Researcher: Which surface does the binder cover? The target is a bacterial carrier domain-containing protein, and the binder is a nanobody.

Target sequence: MTTEQAHSPRAISVDEALAWVAEMFEEPRENVQAATPRDEIPAWDSLGQLVLMAQLDERFGIRLTEAELPGLKSVQDILDVLQRHDRLTDGSLRTSA

Starting nanobody: QVQLQESGGGLVQAGGSLRLSCAASGRTSSILVLGWFRQAPGKEREFVATVLIRRGQLVYADFVKGRFTLSRDNAKNMVYLQMNSLKPEDTAVYYCGALVLLVSGGTSRPEFYWGQGTQVTVSS

Modeller: Mainly a helical stretch, running from the target's hydrophobic Leu47, Leu50, Val51 and Met53 to its acidic Asp57 and Glu58, with Arg63 in the next loop. Numbering is sequential along each chain, not by an antibody scheme. All structures and outcomes here are computed, and none comes from an experiment.

Researcher: The first variant has glycine in place of Leu52 and glutamine in place of Arg55, in the binder's CDR2. What happens?

Modeller: Leu52 rests against the target's Met53, while Arg55 forms a salt bridge with Asp57 near the like-charged Arg63. The modelled interaction gets weaker. No reliable binding arrangement emerges, so neither substitution can be blamed individually.

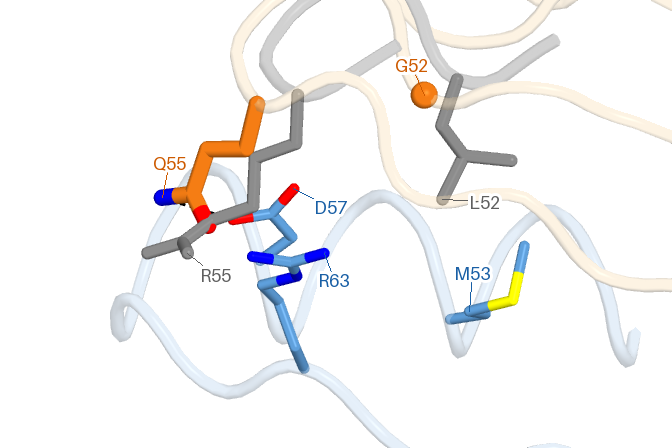
Glycine at 52 and glutamine at 55 near target Met53, Asp57 and Arg63, with old side chains gray, new ones orange and target residues blue. In every panel, a dashed line is a polar contact in that particular model; the text counts only contacts that most of the models share.

Researcher: And methionine in place of Leu52, alone?

Modeller: Starting from that same leucine on Met53, this is expected to enhance affinity and becomes the working design. Methionine keeps the contact, and its longer, flexible chain may fit the surface more closely.

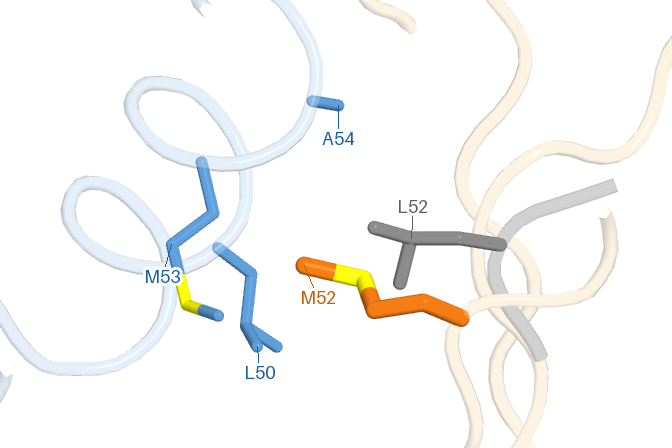
Methionine in place of Leu52, with target Leu50, Met53 and Ala54.

Researcher: What about leucine in place of Phe112, in CDR3?

Modeller: The phenylalanine covers the target's Leu47, Leu50 and Val51. The modelled interaction gets much weaker, so Phe112 stays. Leucine reaches only Leu47, suggesting that it is too small for this patch.

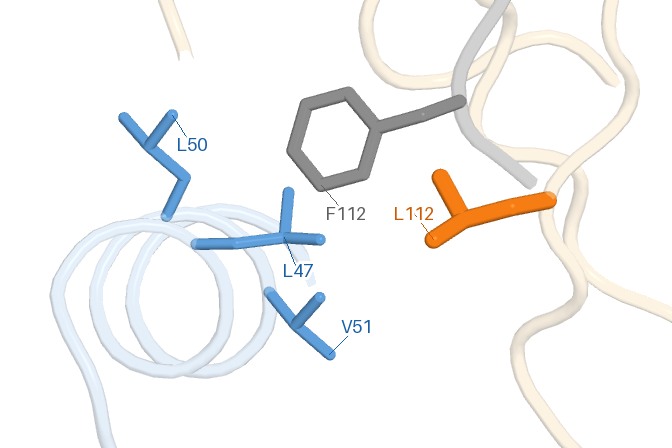
Leucine in place of Phe112, with target Leu47, Leu50 and Val51.

Researcher: Asparagine in place of Arg55?

Modeller: Arg55 lies against the target's Asp57 and Arg63, attracted by one and repelled by the other. Predicted binding strengthens, and asparagine joins the working design. It hydrogen-bonds to Asp57 and still touches Arg63, probably keeping a polar link without the repulsion.

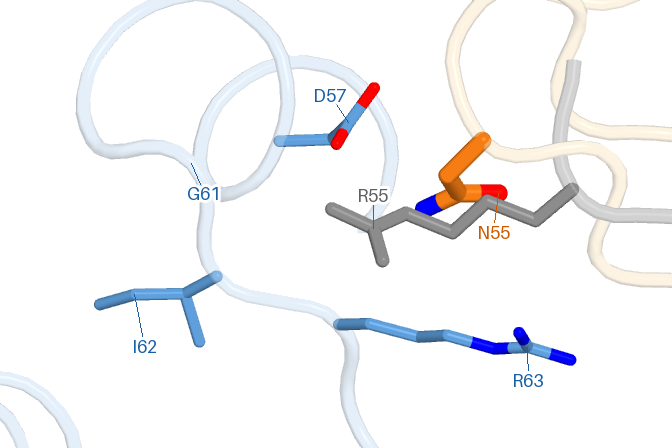
Asparagine in place of Arg55, with target Asp57 and Arg63.

Researcher: How does tyrosine in place of the binder's Gln57 fare?

Modeller: This CDR2 glutamine touches the target's Arg63 and hydrogen-bonds to the Leu64 backbone. The substitution is expected to reduce affinity and is dropped. Tyrosine touches Arg63 and Thr65 and bonds to the Glu66 backbone instead, which may be a poorer anchor.

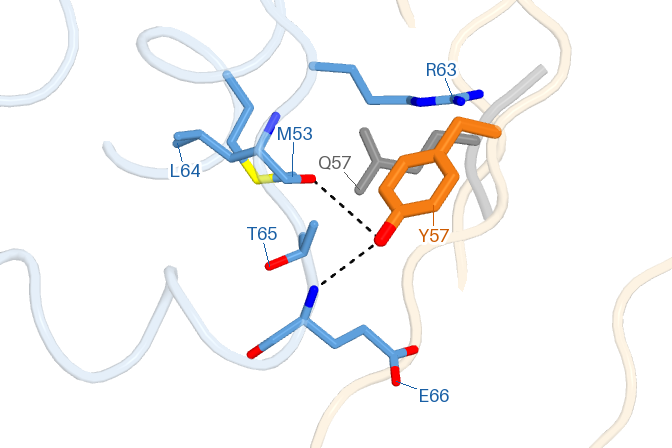
Tyrosine in place of Gln57, with target Arg63, Leu64, Thr65 and Glu66.

Researcher: Phenylalanine in place of Leu101, in CDR3?

Modeller: Leu101 only grazes the target's Glu58. Predicted affinity is about the same, and leucine stays. The ring finds no lasting contact, so there seems to be little gained or lost.

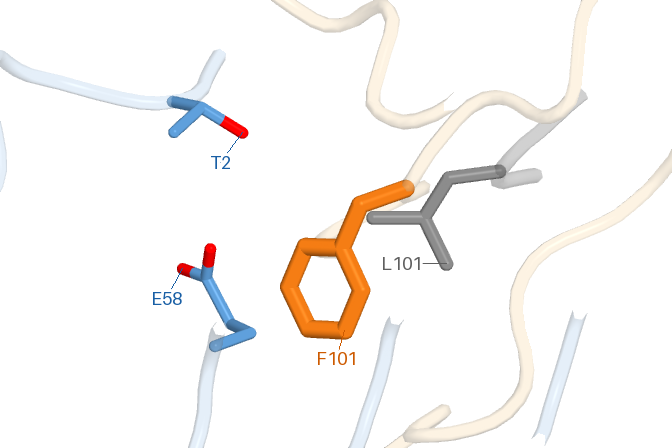
Phenylalanine in place of Leu101, with target Thr2 and Glu58.

Researcher: Serine in place of nearby Leu99?

Modeller: That leucine sits against the target's Val51. A large drop in affinity is expected, and serine is set aside. It hardly reaches Val51, and the binder's Pro110 loses contact with Gln55. A small polar group probably leaves the valine poorly covered.

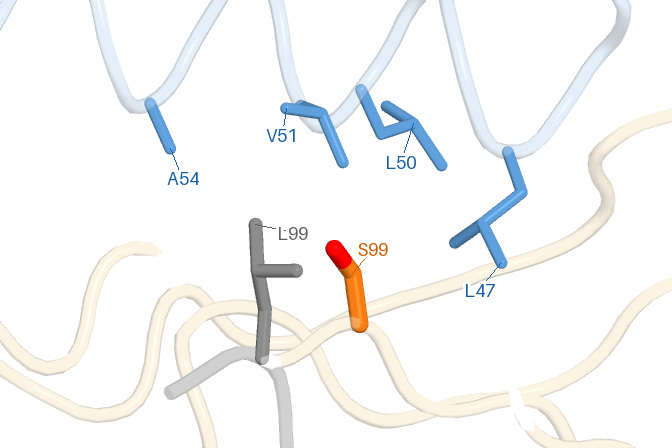
Serine in place of Leu99, with target Leu50, Val51 and Ala54.

Researcher: And phenylalanine in place of Leu99?

Modeller: Compared again with leucine on Val51, the modelled interaction gets weaker, so Leu99 remains. The ring touches Val51 and Ala54, and the binder's Leu101 gains Gln55, but Phe112 loses Leu50 and Pro110 loses Gln55. The extra bulk may displace its neighbours.

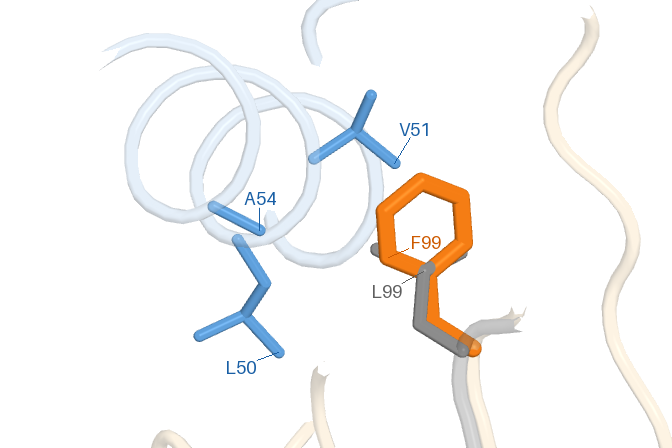
Phenylalanine in place of Leu99, with target Leu50, Val51 and Ala54.

Researcher: What does isoleucine in place of Val33 do, in CDR1?

Modeller: Valine just brushes the target's Leu50 and Ala54. The modelled interaction is essentially unchanged, and valine stays. Isoleucine meets both more fully, so the contacts don't explain the lack of gain.

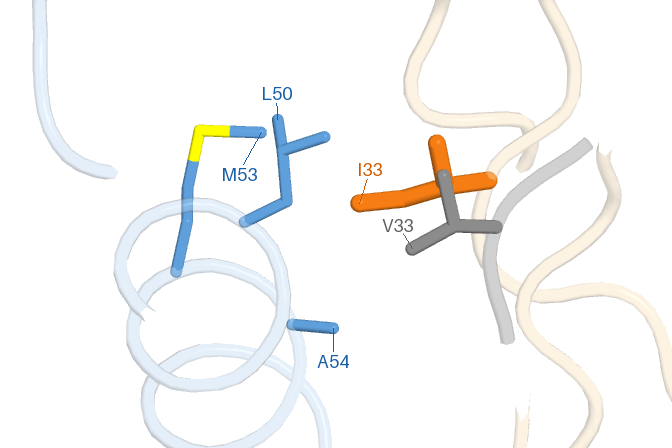
Isoleucine in place of Val33, with target Leu50 and Ala54.

Researcher: Lysine in place of Arg109, in CDR3?

Modeller: The arginine has a glancing contact with the target's Glu23. Expected affinity holds level, and lysine is not adopted. It forms a salt bridge with Glu26 while Leu101 settles against Glu58, but a bridge at the rim may be worth little in water.

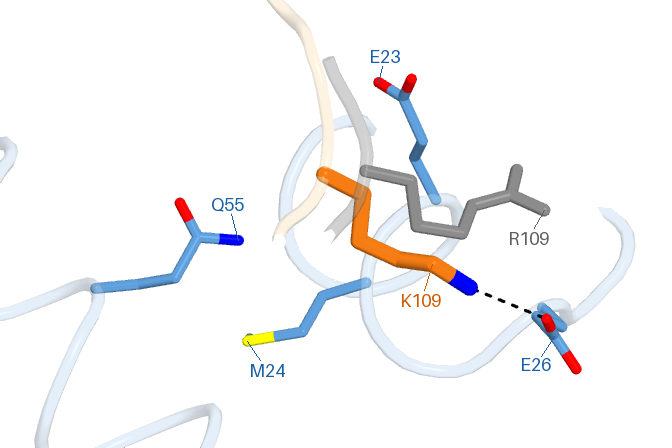
Lysine in place of Arg109, with target Glu23 and Glu26.

Researcher: Glutamate in place of the binder's Leu58?

Modeller: This CDR2 leucine makes no persistent contact with the target. Predicted binding hardly moves, and leucine is retained. Leu101 again meets the target's Glu58, but the new glutamate finds no partner, which probably explains the indifference.

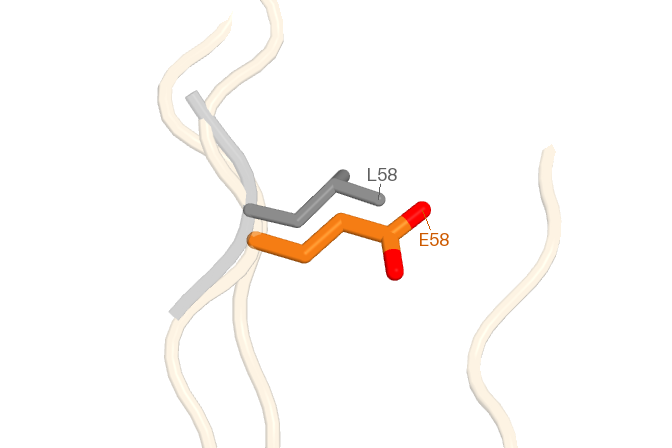
Glutamate in place of Leu58, with no target residue close enough to draw.

Researcher: Tryptophan in place of Phe112?

Modeller: Phe112 spans the target's Leu47, Leu50 and Val51. The modelled interaction gets stronger, and the working design takes tryptophan. It touches the same residues, and its broader ring plausibly buries more of them, consistent with the loss predicted for leucine.

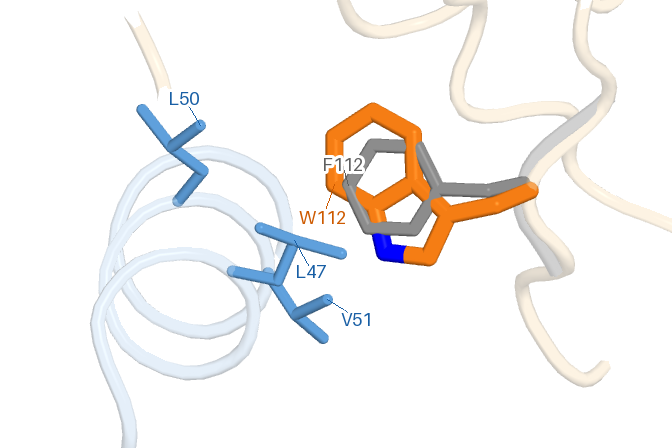
Tryptophan in place of Phe112, with target Leu47, Leu50 and Val51.

Researcher: What about arginine in place of Leu101 together with valine in place of Pro110?

Modeller: Leu101 rests on the target's Glu58, and Pro110 skims Val51 and Gln55. The pair is expected to enhance affinity, and both are carried forward. Arginine forms a salt bridge with Glu58, valine touches as lightly as proline, and the binder's Leu32 gains contact with Glu58. The charge pairing is a plausible cause, but neither substitution is isolated.

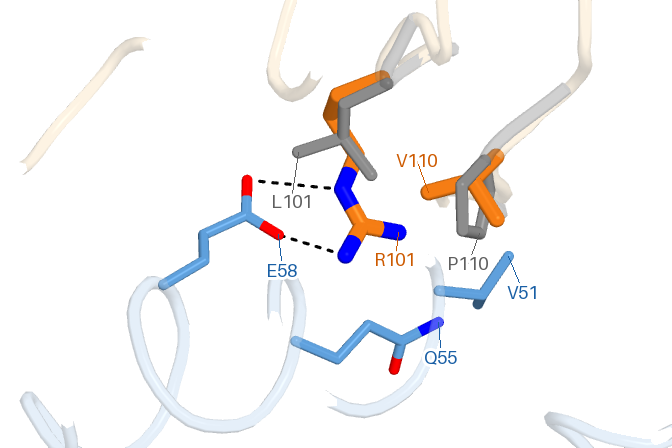
Arginine at 101 and valine at 110, with target Val51, Gln55 and Glu58.

Researcher: Leucine in place of Arg54, in CDR2?

Modeller: Arg54 lies against the target's Asp57, with a salt bridge and a backbone hydrogen bond, but is also near Arg10. Computed affinity is much the same, so arginine stays. Leucine touches Glu58 instead, and escaping repulsion from Arg10 may offset the lost bonds.

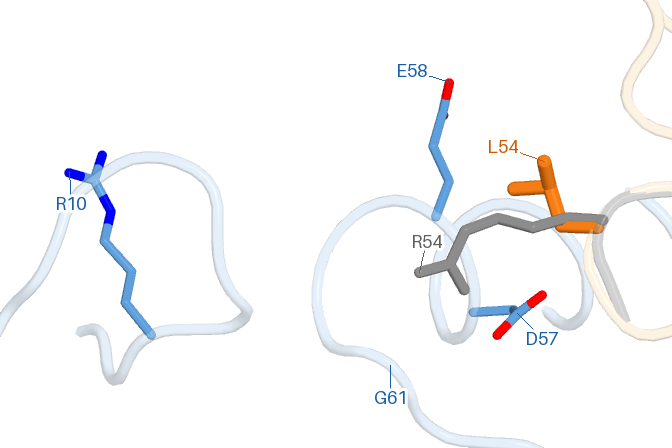
Leucine in place of Arg54, with target Arg10, Asp57 and Glu58.

Researcher: Alanine in place of Leu32, in CDR1, with glycine in place of Trp112?

Modeller: Leu32 contacts the target's Ala54 and Glu58, and Trp112 covers Leu47, Leu50 and Val51. The modelled interaction becomes far weaker, and neither is kept. Alanine only grazes Ala54 and glycine has no stable contact, though Leu99 gains Leu50 and Val110 gains Val51. Losing the ring probably matters, given the earlier leucine result, but the effects cannot be separated.

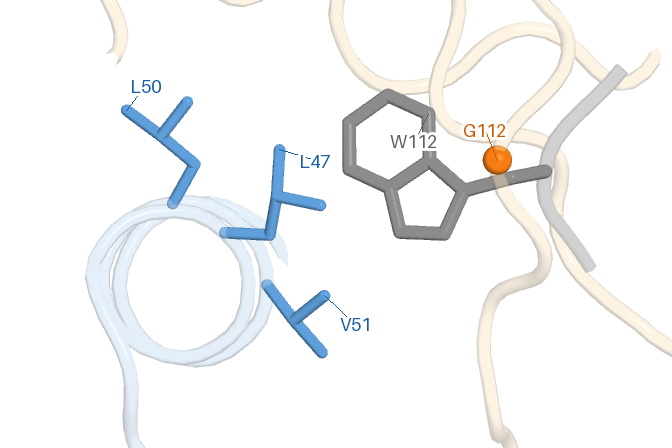
Glycine in place of Trp112, with target Leu47, Leu50 and Val51.

Researcher: Tyrosine in place of Leu32, with glutamate in place of Val33?

Modeller: Leu32 meets the target's Ala54 and Glu58, while Val33 lightly touches Leu50 and Ala54. This is expected to reduce affinity sharply, and both are discarded. The new residues keep those partners and Val110 gains Val51, but Met52 loses Leu50 and Trp112 loses Val51. A charge against hydrophobic surface, a bulky ring, or both could be responsible.

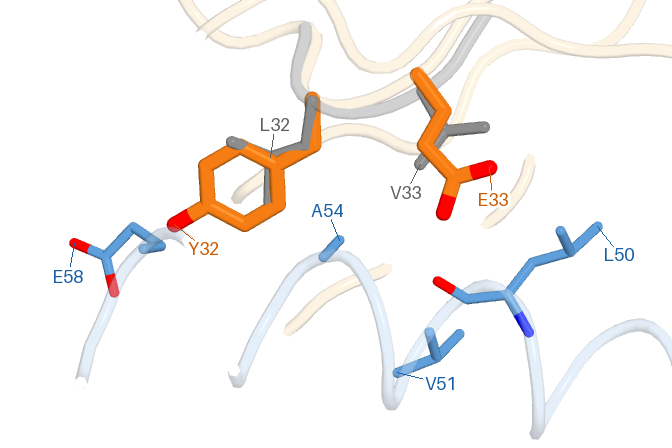
Tyrosine at 32 and glutamate at 33, with target Leu50, Val51, Ala54 and Glu58.

Researcher: Arginine in place of Asn55, with tyrosine in place of Arg101?

Modeller: Asn55 touches the target's Asp57 and Arg63, and Arg101 pairs with Glu58. Predicted binding is much weaker, so the working design stands. Arg55 regains its salt bridge with Asp57, but tyrosine touches Glu58 without one, and the binder's Leu32, Met52 and Arg54 lose some contact. Both substitutions undo parts of earlier gains, so both may contribute.

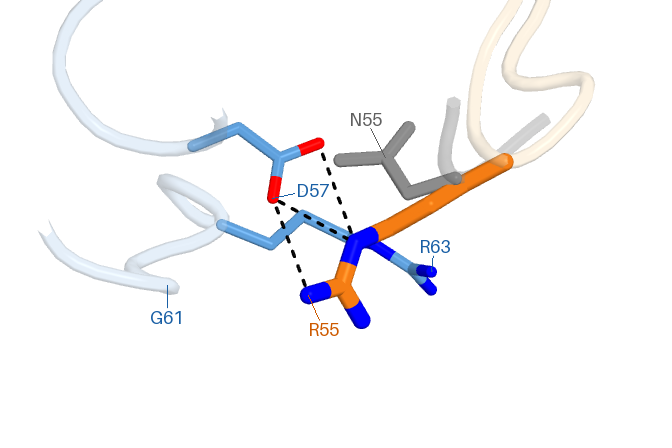
Arginine in place of Asn55, with target Asp57, Gly61 and Arg63.

Researcher: Histidine in place of Leu32, alone?

Modeller: Leucine lies across the target's Ala54 and Glu58. The modelled interaction weakens, and histidine is passed over. It loses Ala54 and only brushes Glu58, so a flat, polar ring seems to fit less well.

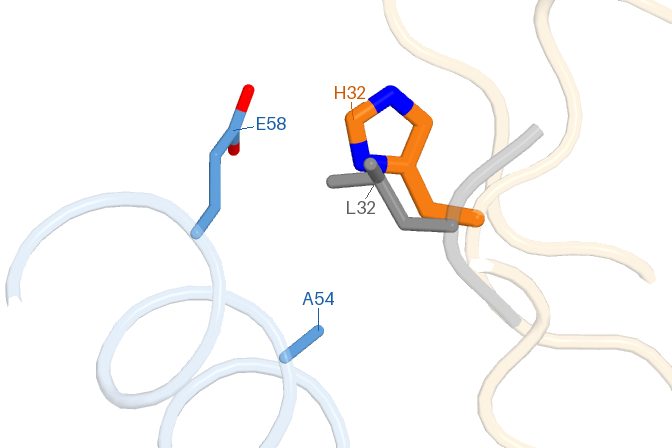
Histidine in place of Leu32, with target Ala54 and Glu58.

Researcher: And proline in place of Leu32?

Modeller: Against the same leucine on Ala54 and Glu58, lower affinity is expected, and Leu32 stays. Proline makes only faint contact with either, probably because it lacks the reach, and it may also constrain the loop.

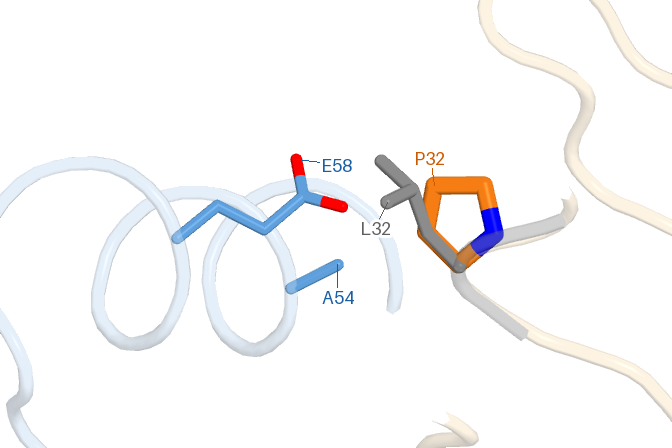
Proline in place of Leu32, with target Ala54 and Glu58.

Researcher: Which design is best overall?

Modeller: The one carrying Met52, Asn55, Arg101, Val110 and Trp112. Its modelled interaction is far stronger than the starting nanobody's, and its interface is confidently predicted, though real binding is unknown.

Final nanobody: QVQLQESGGGLVQAGGSLRLSCAASGRTSSILVLGWFRQAPGKEREFVATVMIRNGQLVYADFVKGRFTLSRDNAKNMVYLQMNSLKPEDTAVYYCGALVRLVSGGTSRVEWYWGQGTQVTVSS

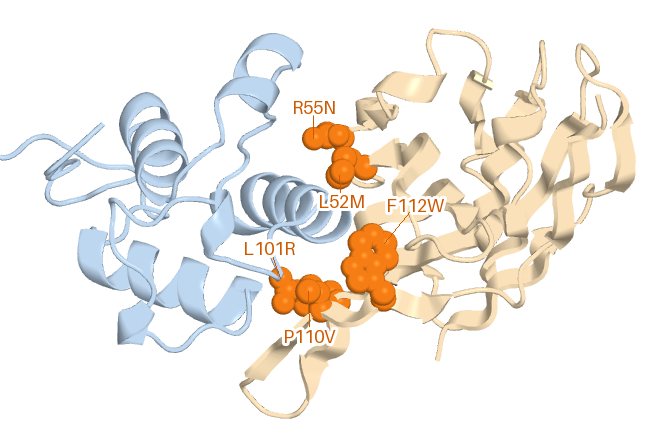
The final complex, with the target pale blue, the binder pale orange and side chains that differ from the start as orange spheres.

Researcher: So what does this target want from a binder?

Modeller: The predictions favor thorough hydrophobic cover of the target's Leu47, Leu50, Val51, Met53 and Ala54. On the binder, that means a large aromatic at 112, preferably tryptophan, methionine at 52, and leucine at 99 and 32. Framework residues Phe37, Phe47 and Trp114, with Val59 in CDR2, complete the cover but are never varied.

At the polar end, they favor neutral asparagine at 55 between the target's Asp57 and Arg63, and glutamine at 57 bonding to the Leu64 backbone. Arginine at 101 suits Glu58, though its predicted benefit appears only alongside Val110. Positions 54, 58 and 109 tolerate the alternatives tried.

They argue against shrinking 112 or 99, crowding 99 with a ring, tyrosine at 57, histidine or proline at 32, positive charge beside the target's Arg63 and, less certainly, negative charge at 33. An added contact or salt bridge does not by itself raise predicted affinity.